# Matching a binder to a surface of mixed chemistry

This site sets acidic and basic side chains beside hydrophobic patches and exposed backbone. A binder must cover the greasy parts without leaving charges or hydrogen-bonding groups buried and unpaired. The target is an immunity MXAN-0049 domain-containing protein from Gammaproteobacteria, and the binder is a 94-residue miniprotein.

Target sequence: MKYWMPWPKKEGLRILADIKIDYFNQKTYVDSTHKDSEIIGDLNVDYPLFSGIAGQVFSQRLINKIAKFDPEGVTFQPIKLKLPDGSVNNNWCKIVVSAHVDCIDFKRSELDLDEETGLIDFVDKLVLNEEKADRAGYDIFRLHGRFTSIVVSDRIKQAIESVNPIGIRFKPTDGSDPDWY

Starting binder: MKKKKVKVLLEIYDLNGKLLKRKEYYAEIVEELDPEINLYDAAIDYLAKFGFNEDVEANIYVYDEEKDEFVFAKTFRIPASEIQEIFPLFALLR

Co-folded model of the target and the binder:
């Protein structure tokens, strides 16, 4: 099966704002009315980037397509974005991905490893072992050894692309892209 | 968007101001993304890799090759829940 890495587009929404996380209620509050805050791009983006949020953030319309597969180890945490006009945007969730899969093909990947820890410092090219990924059986997962990366199955990629999403692209993980970066 | 490898210095404090770790680290910087996004990703990547499990304050310095020094860039307050979302300790027990 093919696997894909979600990737932001240059024209995507970027939110530079003070982030307050209410971990008691598992919600994230973003106050963009602060004088040092900046919203760059269109609020209609399906794959925004927030300074101060570690996880992936998807629009509700992407989530609606993903949720139909009931992906194991995935939950959705609301983001409340207070806009400069005083309104609150609720169309975003952080996705929480708990599955970690050991499927990096170290022989075919181009990676820099930290000499002290043996952990991955830099990825020039990421290639996955599809047989290992298929045996794990997750639709959305993090990579053991590269924890900040998420990977989606081909059916999740297709479901997302079915809505003509704004601000997201997908990098292949099968080694077919000579300019993976 | 392209990535590049950038040397940073991380100073990690607990919320009482105690220095927990000070480390030079090579961060992946995605060109054309805002520095605050790149620097936060670098901090969380480090914290998750090395198993931090408490709320921290992270000071991040970027190496300036012309000056041959680390220049202060940003401070982030990062709750333990953000770190553990990326790499929960129980994932090692599976």
């Amino acid at each position: 099966m093919k696997y894909w890495m979600p990737w932001p587009k240059k024209e995507g929404l970027r939110i530079l704002a003070d982030i307050k996380i209410d971990y008691f209620n598992q919600k994230t509050y973003v106050d963009s009315t602060h004088k040092d805050s900046e919203i760059i791009g269109d609020l209609n983006v399906d794959y925004p980037l927030f300074s101060g949020i570690a996880g992936q953030v998807f629009s509700q319309r992407l989530i609606n397509k993903i949720a139909k597969f009931d992906p194991e180890g995935v939950t959705f945490q609301p983001i409340k974005l207070k806009l400069p006009d005083g309104s609150v945007n609720n169309n975003w969730c952080k996705i929480v991905v708990s599955a970690h899969v050991d499927c990096i093909d170290f022989k075919r990947s181009e990676l820099d490893l930290d000499e002290e820890t043996g952990l991955i410092d830099f990825v020039d090219k990421l290639v996955l072992n599809e047989e290992k990924a298929d045996r794990a059986g997750y639709d959305i997962f993090r990579l053991h050894g590269r924890f900040t990366s998420i990977v989606v199955s081909d059916r999740i990629k297709q479901a997302i692309e079915s809505v003509n999403p704004i601000g997201i692209r997908f990098k292949p993980t099968d080694g077919s892209d000579p300019d993976w970066y | 968007m392209k990535k590049k490898k950038v040397k940073v210095l991380l100073e990690i404090y607990d919320l009482n101001g105690k220095l927990l770790k000070r480390k030079e680290y090579y961060a992946e910087i995605v060109e054309e993304l805002d520095p605050e996004i790149n620097l936060y990703d670098a901090a969380i990547d480090y914290l998750a890799k090395f198993g931090f499990n408490e709320d921290v304050e992270a000071n991040i310095y970027v190496y300036d090759e012309e000056k041959d020094e680390f220049v202060f860039a940003k401070t982030f307050r990062i709750p333990a829940s953000e770190i553990q979302e990326i790499f929960p300790l129980f994932a090692l027990l599976r």

All structures and outcomes here are computed predictions, not laboratory measurements. Each candidate makes several replacements in the parent, the best binder so far, and is compared with it.

## 1. Positions 4, 23 and 30

What follows from K to R at position 4, K to I at 23 and V to A at 30?

Result: The candidate ranks far worse, with no reliable pose. Binder K4 and V30 only graze the target, whereas K23 forms a salt bridge with target E116. Isoleucine cannot do that, which may contribute to the drop.

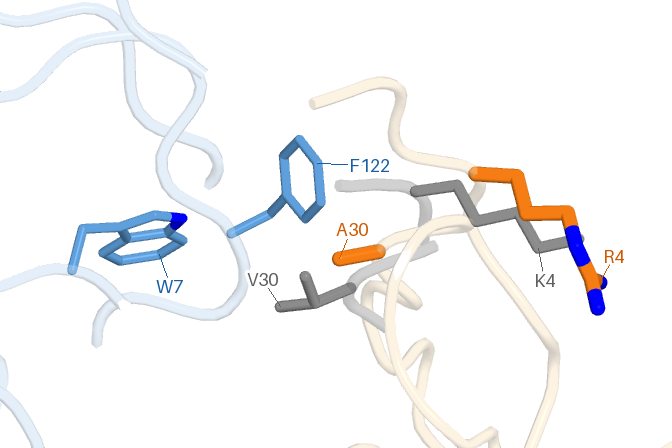
Replacements V to A at 30 and K to R at 4, laid onto the parent's pose near target W7 and F122, with old side chains gray, new ones orange and target residues blue. Each close-up shows one of several predicted models, with close polar atoms joined by dashes; the discussion ignores those that don't recur across predictions.

## 2. Positions 46 and 87

How does the binder fare with Y to K at position 46 and F to I at 87?

Result: Predicted binding is improved, and this becomes the parent. In the first helix, Y46 has no steady partner, but K46 pairs with target D114 and D121. Binder K21 and K23 also gain salt bridges, to target E116 and D114 respectively. Loop residue 87 gives up packing on target F147, so charge matching is the likelier benefit, though it is not tested alone.

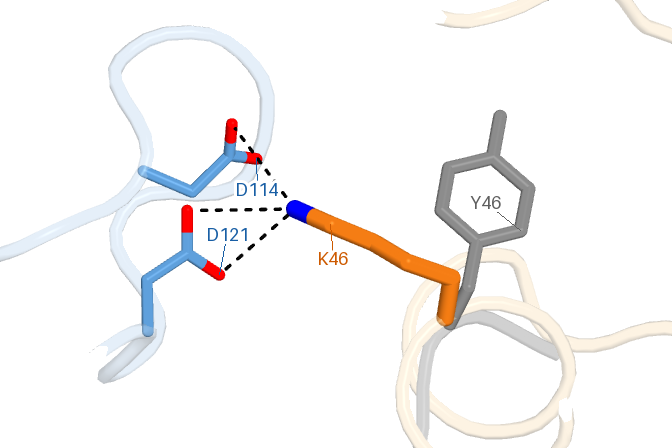
Y to K at 46, with target D114 and D121.

## 3. Positions 5 and 32

What is the effect of K to N at position 5 and E to M at 32?

Result: It is far inferior by the score, and its placement is uncertain. The parent's K5, in the first strand, pairs with target D112 and lies against F122, while E32 touches target K10. Asparagine lacks lysine's charge and reach, a plausible cost.

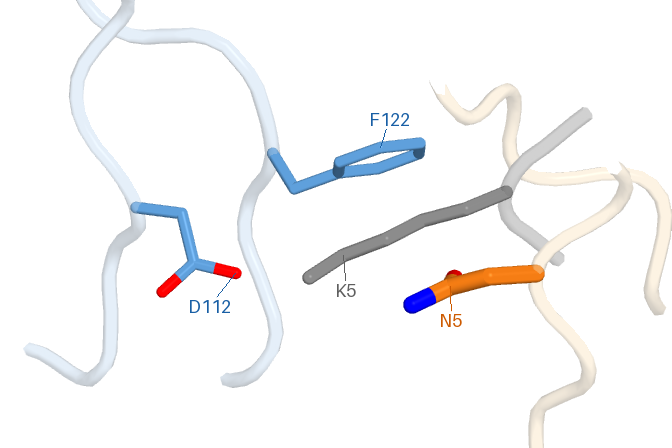
K to N at 5, with target D112 and F122.

## 4. Positions 5, 32 and 82

What about K to R at position 5, E to F at 32 and E to L at 82?

Result: Predicted binding is reduced. Binder R5 keeps lysine's contacts, and F32 spreads across target P8, K9 and K10. In the second helix, however, E82 pairs with target K94, hydrogen-bonds to the A54 backbone and touches I21. Leucine keeps none of this, probably the main loss.

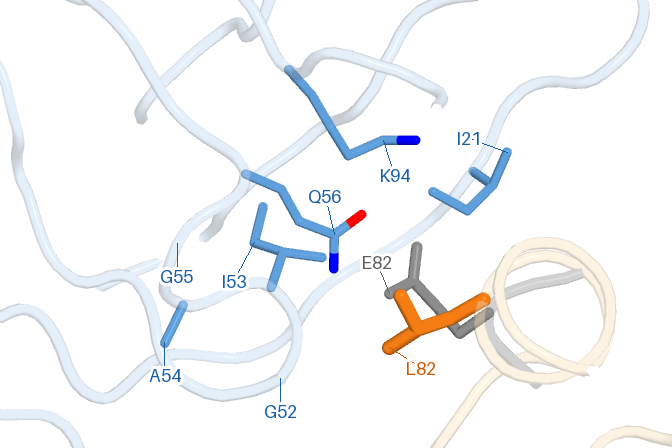
E to L at 82, with target I21, A54 and K94.

## 5. Positions 28 and 45

How do E to D at position 28 and D to E at 45 compare with the parent?

Result: The candidate ranks worse. In the second strand, the shorter D28 still pairs with target R146 but loses the hydrogen bond to the V123 backbone. In the first helix, E45 leaves target T148 for R146 and the F147 backbone. With charges unchanged, side-chain length appears to matter.

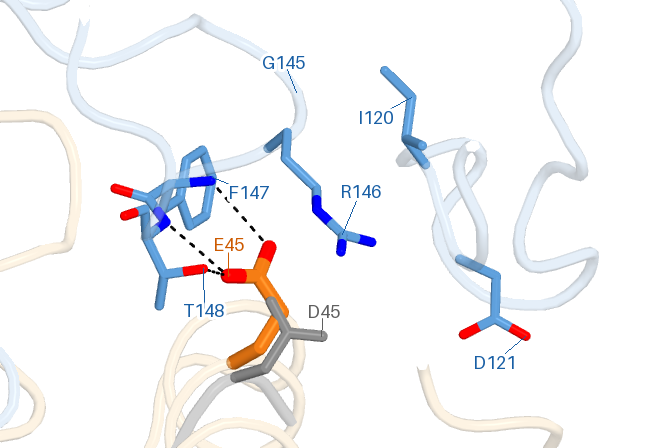
D to E at 45, with target R146, F147 and T148.

## 6. Positions 37, 40 and 45

What happens with I to L at position 37, Y to V at 40 and D to E at 45?

Result: This helix variant is predicted to bind more weakly. Binder Y40 covers target G52, I53 and A54 and hydrogen-bonds to the backbone there, whereas the small valine hardly reaches the surface. Binder L37 also loses target L16. New backbone bonds from E45 to target R146 and F147 apparently do not compensate.

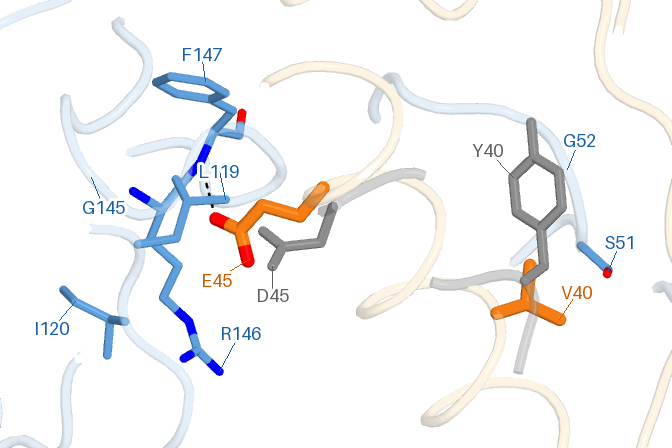
D to E at 45 and Y to V at 40, with target S51, G52, R146 and F147.

## 7. Positions 33 and 49

What comes of L to Y at position 33 and K to R at 49?

Result: It is inferior by the score. Loop residue Y33 adds target P8 to its packing on target L49, and helix residue R49 keeps lysine's contacts with target L119, I120 and D121. These contacts do not explain the decline, though binder K21 and K23 lose salt bridges elsewhere.

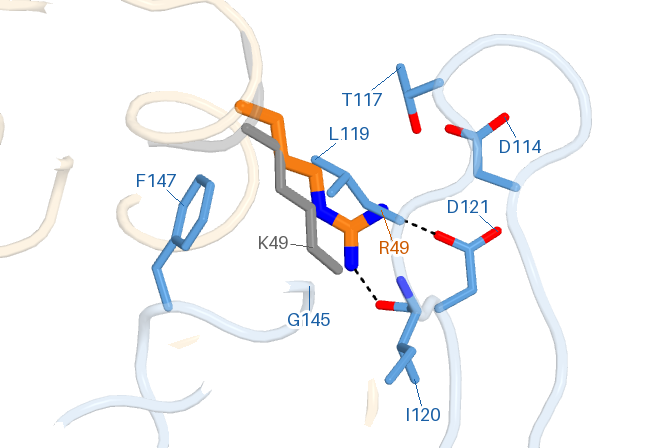
K to R at 49, with target L119, I120 and D121.

## 8. Positions 23, 32 and 50

How does the binder respond to K to L at position 23, E to N at 32 and F to H at 50?

Result: Predicted binding is greatly reduced, and no dependable pose emerges. The parent's E32 touches target K10, and F50 rests on target T117. As in candidate 1, K23 loses its charge, which here pairs with target D114 and E116. The repetition suggests that this acidic loop favors a cation.

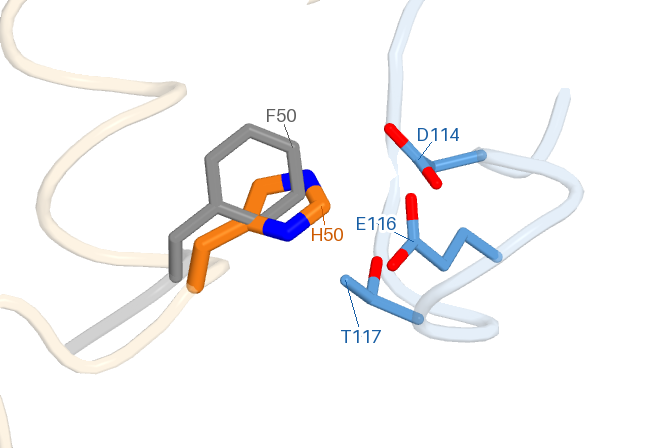
F to H at 50, with target D114, E116 and T117.

## 9. Positions 36 and 49

What results from E to A at position 36 and K to R at 49?

Result: The pair is predicted to be damaging. In the first helix, A36 only brushes target L16, where glutamate makes firmer contact. Binder R49 this time lacks the salt bridge to target D121, and binder K21 again loses target E116. Arginine may fit less well than lysine despite sharing its charge.

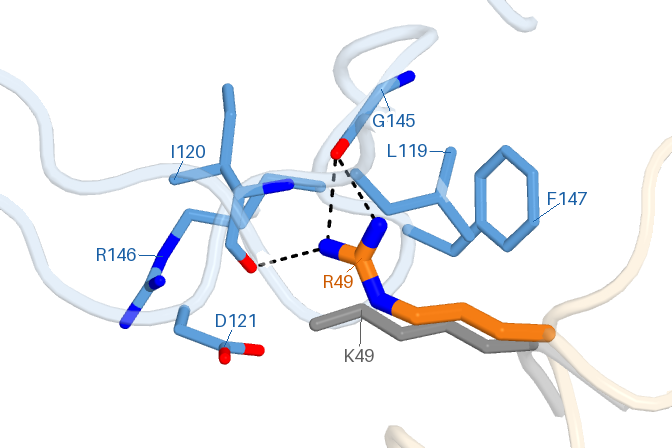
K to R at 49, with target L119, I120 and D121.

## 10. Positions 48 and 85

What do A to Q at position 48 and E to N at 85 do?

Result: The candidate ranks much worse and cannot be placed with confidence. Binder A48 sits at the edge of target F147, where glutamine might crowd. In the second helix, E85 pairs with target K94 and lies on V96, and asparagine may be too short for either role.

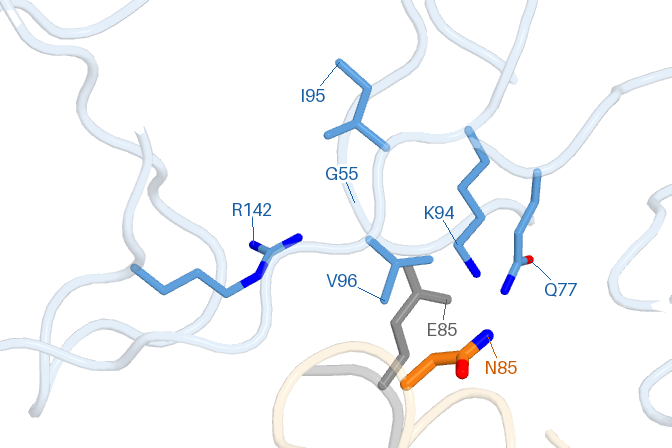
E to N at 85, with target K94 and V96.

## 11. Positions 49, 82 and 85

What is the outcome of K to L at position 49, E to L at 82 and E to M at 85?

Result: It is predicted to bind far more weakly, with no trustworthy pose. Hydrophobic side chains cannot reproduce the parent's salt bridges from K49 to target D121, or from E82 and E85 to target K94. Their side-chain hydrogen bonds go too, and the individual costs cannot be separated.

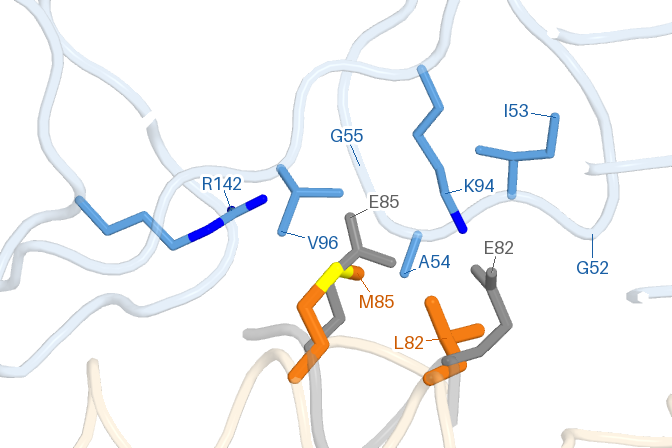
E to M at 85 and E to L at 82, laid onto the parent's pose near target A54, K94 and V96.

## 12. Positions 41 and 84

How do D to Y at position 41 and Q to L at 84 fare?

Result: The candidate is superior by the score and becomes the parent. Binder D41 has no steady contact, but Y41 lies on target A54 and hydrogen-bonds to the I53 backbone. Neighboring Y40 gains a bond to the A54 backbone. Position 84 has no lasting contact before or after, so the tyrosine's ring and hydroxyl are the likelier source of the gain.

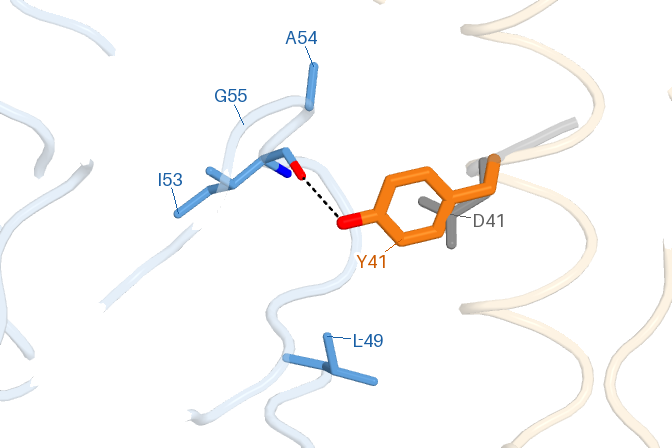
D to Y at 41, with target I53 and A54.

## 13. Positions 41, 85 and 86

What follows from Y to F at position 41, E to Y at 85 and I to E at 86?

Result: Predicted binding falls sharply, leaving the pose unresolved. Binder F41 lacks the hydroxyl that can bond to target I53, and Y85 cannot form a salt bridge with target K94. Binder E86 puts a charge where isoleucine packs against target A54, R142 and F147. Any of these could contribute.

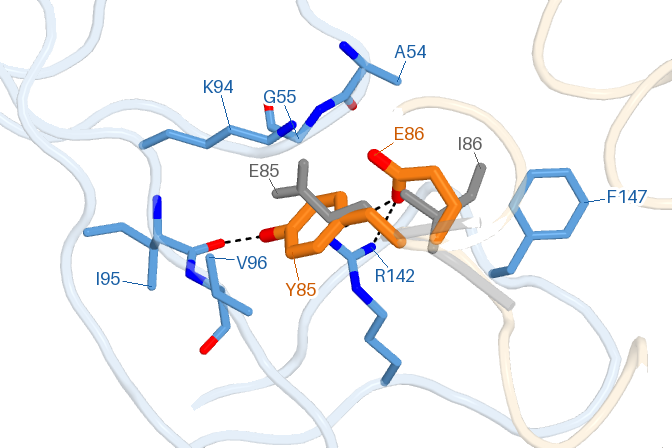
E to Y at 85 and I to E at 86, with target A54, K94, V96 and F147.

## 14. Positions 36, 82 and 87

What about E to D at position 36, E to L at 82 and I to V at 87?

Result: It ranks far worse. The shorter binder D36 loses its hydrogen bond to target S51. Binder L82 again gives up target K94 and A54, making only a backbone bond to target Y23. Packing of V87 on target F147 seems too little to offset these losses.

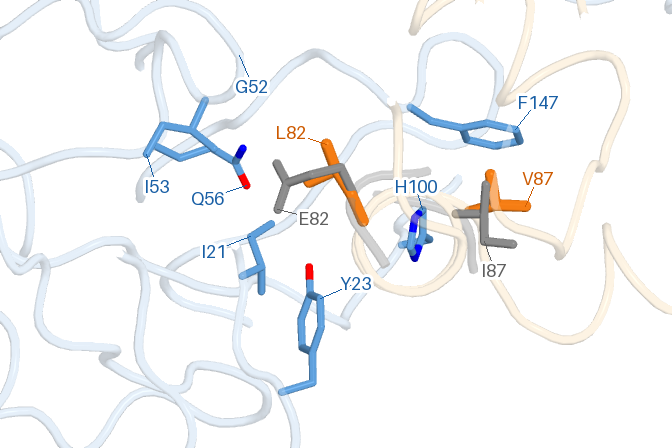
E to L at 82 and I to V at 87, with target I21, Y23 and F147.

## 15. Positions 1, 28 and 79

What happens with M to L at position 1, E to D at 28 and P to Q at 79?

Result: The set is predicted to be very damaging, and the binding mode is uncertain. The parent's M1 touches target P8 and K10, while P79 grazes target I21. Shortening E28 may cost its bond to target V123, as in candidate 5, and losing proline could loosen the binder's loop.

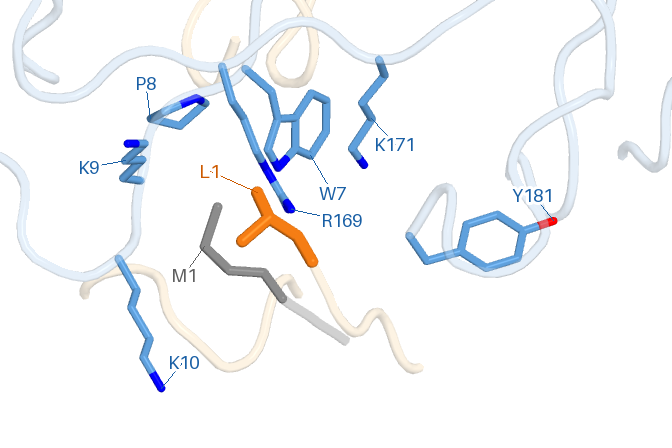
M to L at 1, laid onto the parent's pose near target W7, P8 and K10.

## 16. Positions 32, 49 and 85

How does the binder fare with E to H at position 32, K to Q at 49 and E to L at 85?

Result: It is predicted to bind far more tightly and becomes the parent. Binder Q49 trades a salt bridge for hydrogen bonds to target T117 and D121, keeping its contacts with L119 and the I120 backbone. Binder L85 gives up target K94 but stays on hydrophobic V96, and H32 still touches target K10. Elsewhere, binder D45 hydrogen-bonds to target T148, while A48 and F90 settle on target F147 and H144. The fit seems closer, but no single replacement can take the credit.

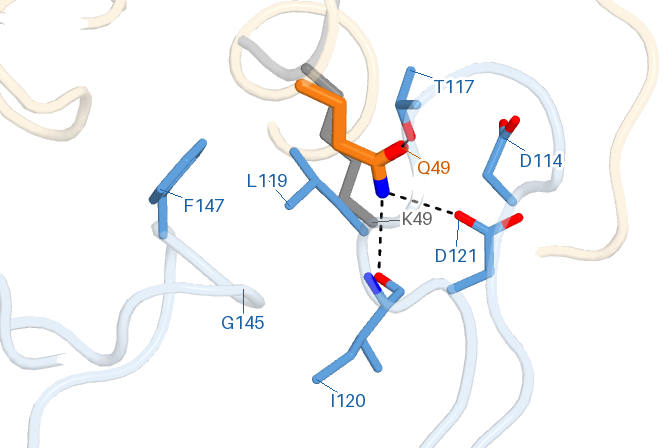
K to Q at 49, with target T117, L119, I120 and D121.

## 17. Positions 32, 79 and 87

What is the effect of H to I at position 32, P to F at 79 and I to Y at 87?

Result: These loop replacements are far inferior by the score. Binder I32 adds target P8, Y87 gains target F147 and the T148 backbone, and F79 finds no steady partner. Those gains do not explain the drop, but binder Y40 and D45 lose hydrogen bonds to target A54 and T148, perhaps reflecting a disturbed fit.

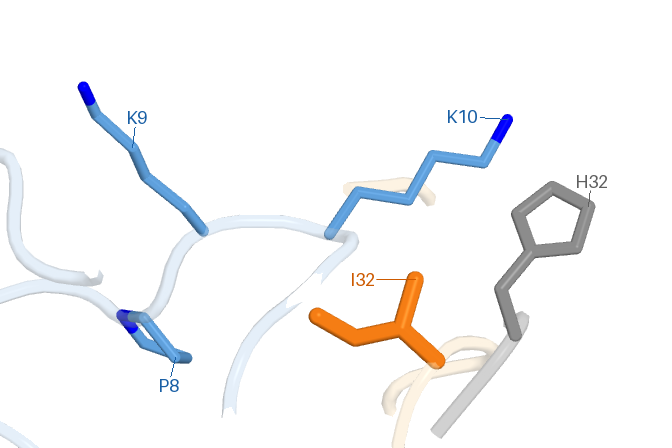
H to I at 32, with target P8, K9 and K10.

## 18. Positions 36, 45 and 49

What comes of E to I at position 36, D to H at 45 and Q to R at 49?

Result: Predicted binding is much reduced. Binder I36 touches target L16 but cannot hydrogen-bond to S51. Binder H45 leaves target T148 for L119, I120 and R146, while R49 loses glutamine's bonds to target D121 and I120. Binder Y41 also lets go of target I53 and A54, so the helix's polar network appears disrupted.

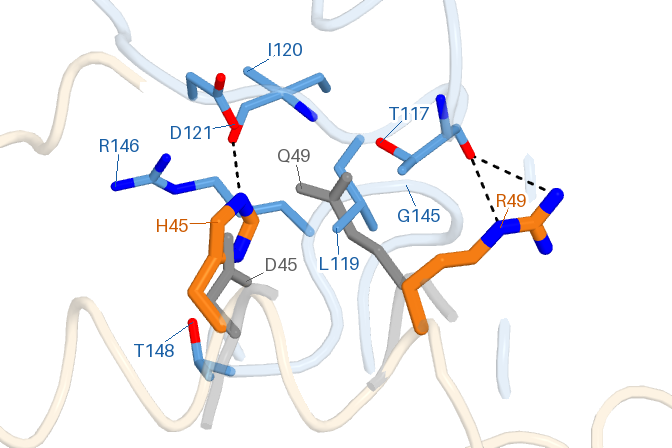
Q to R at 49 and D to H at 45, with target T117, I120, D121 and T148.

## What this target wants

Candidate 16 is the best overall, ranking far better than the start with a confidently predicted interface. It carries forward the replacements from candidates 2, 12 and 16.

Final binder: MKKKKVKVLLEIYDLNGKLLKRKEYYAEIVEHLDPEINLYYAAIDKLAQFGFNEDVEANIYVYDEEKDEFVFAKTFRIPASEILLIIPLFALLR

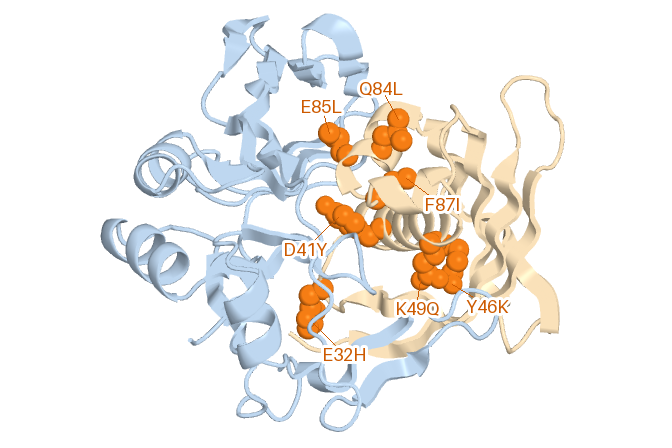
The final complex, with the target pale blue, the binder pale orange and side chains that differ from the start as orange spheres.

The predictions favor lysines at binder positions 5, 21, 23 and 46, facing target D112, D114, E116 and D121. They favor glutamate at binder 28 and 82, where it reaches both a positive charge (target R146 or K94) and the target backbone.

Along the first helix, the favored pattern is tyrosine at 40 and 41 over target G52 to A54, with hydrogen bonding from E36, D45 and a neutral Q49. Hydrophobic binder I37, L85 and I86 cover target L16, V96 and A54 respectively.

Since replacements are always tested in groups, the cautions are inferences. The predictions disfavor hydrophobic residues at binder 23 and 82, arginine at 49, a small residue at 40, and changes of length at 28, 36 and 45. Added packing does not appear to repay the loss of well-placed polar contacts.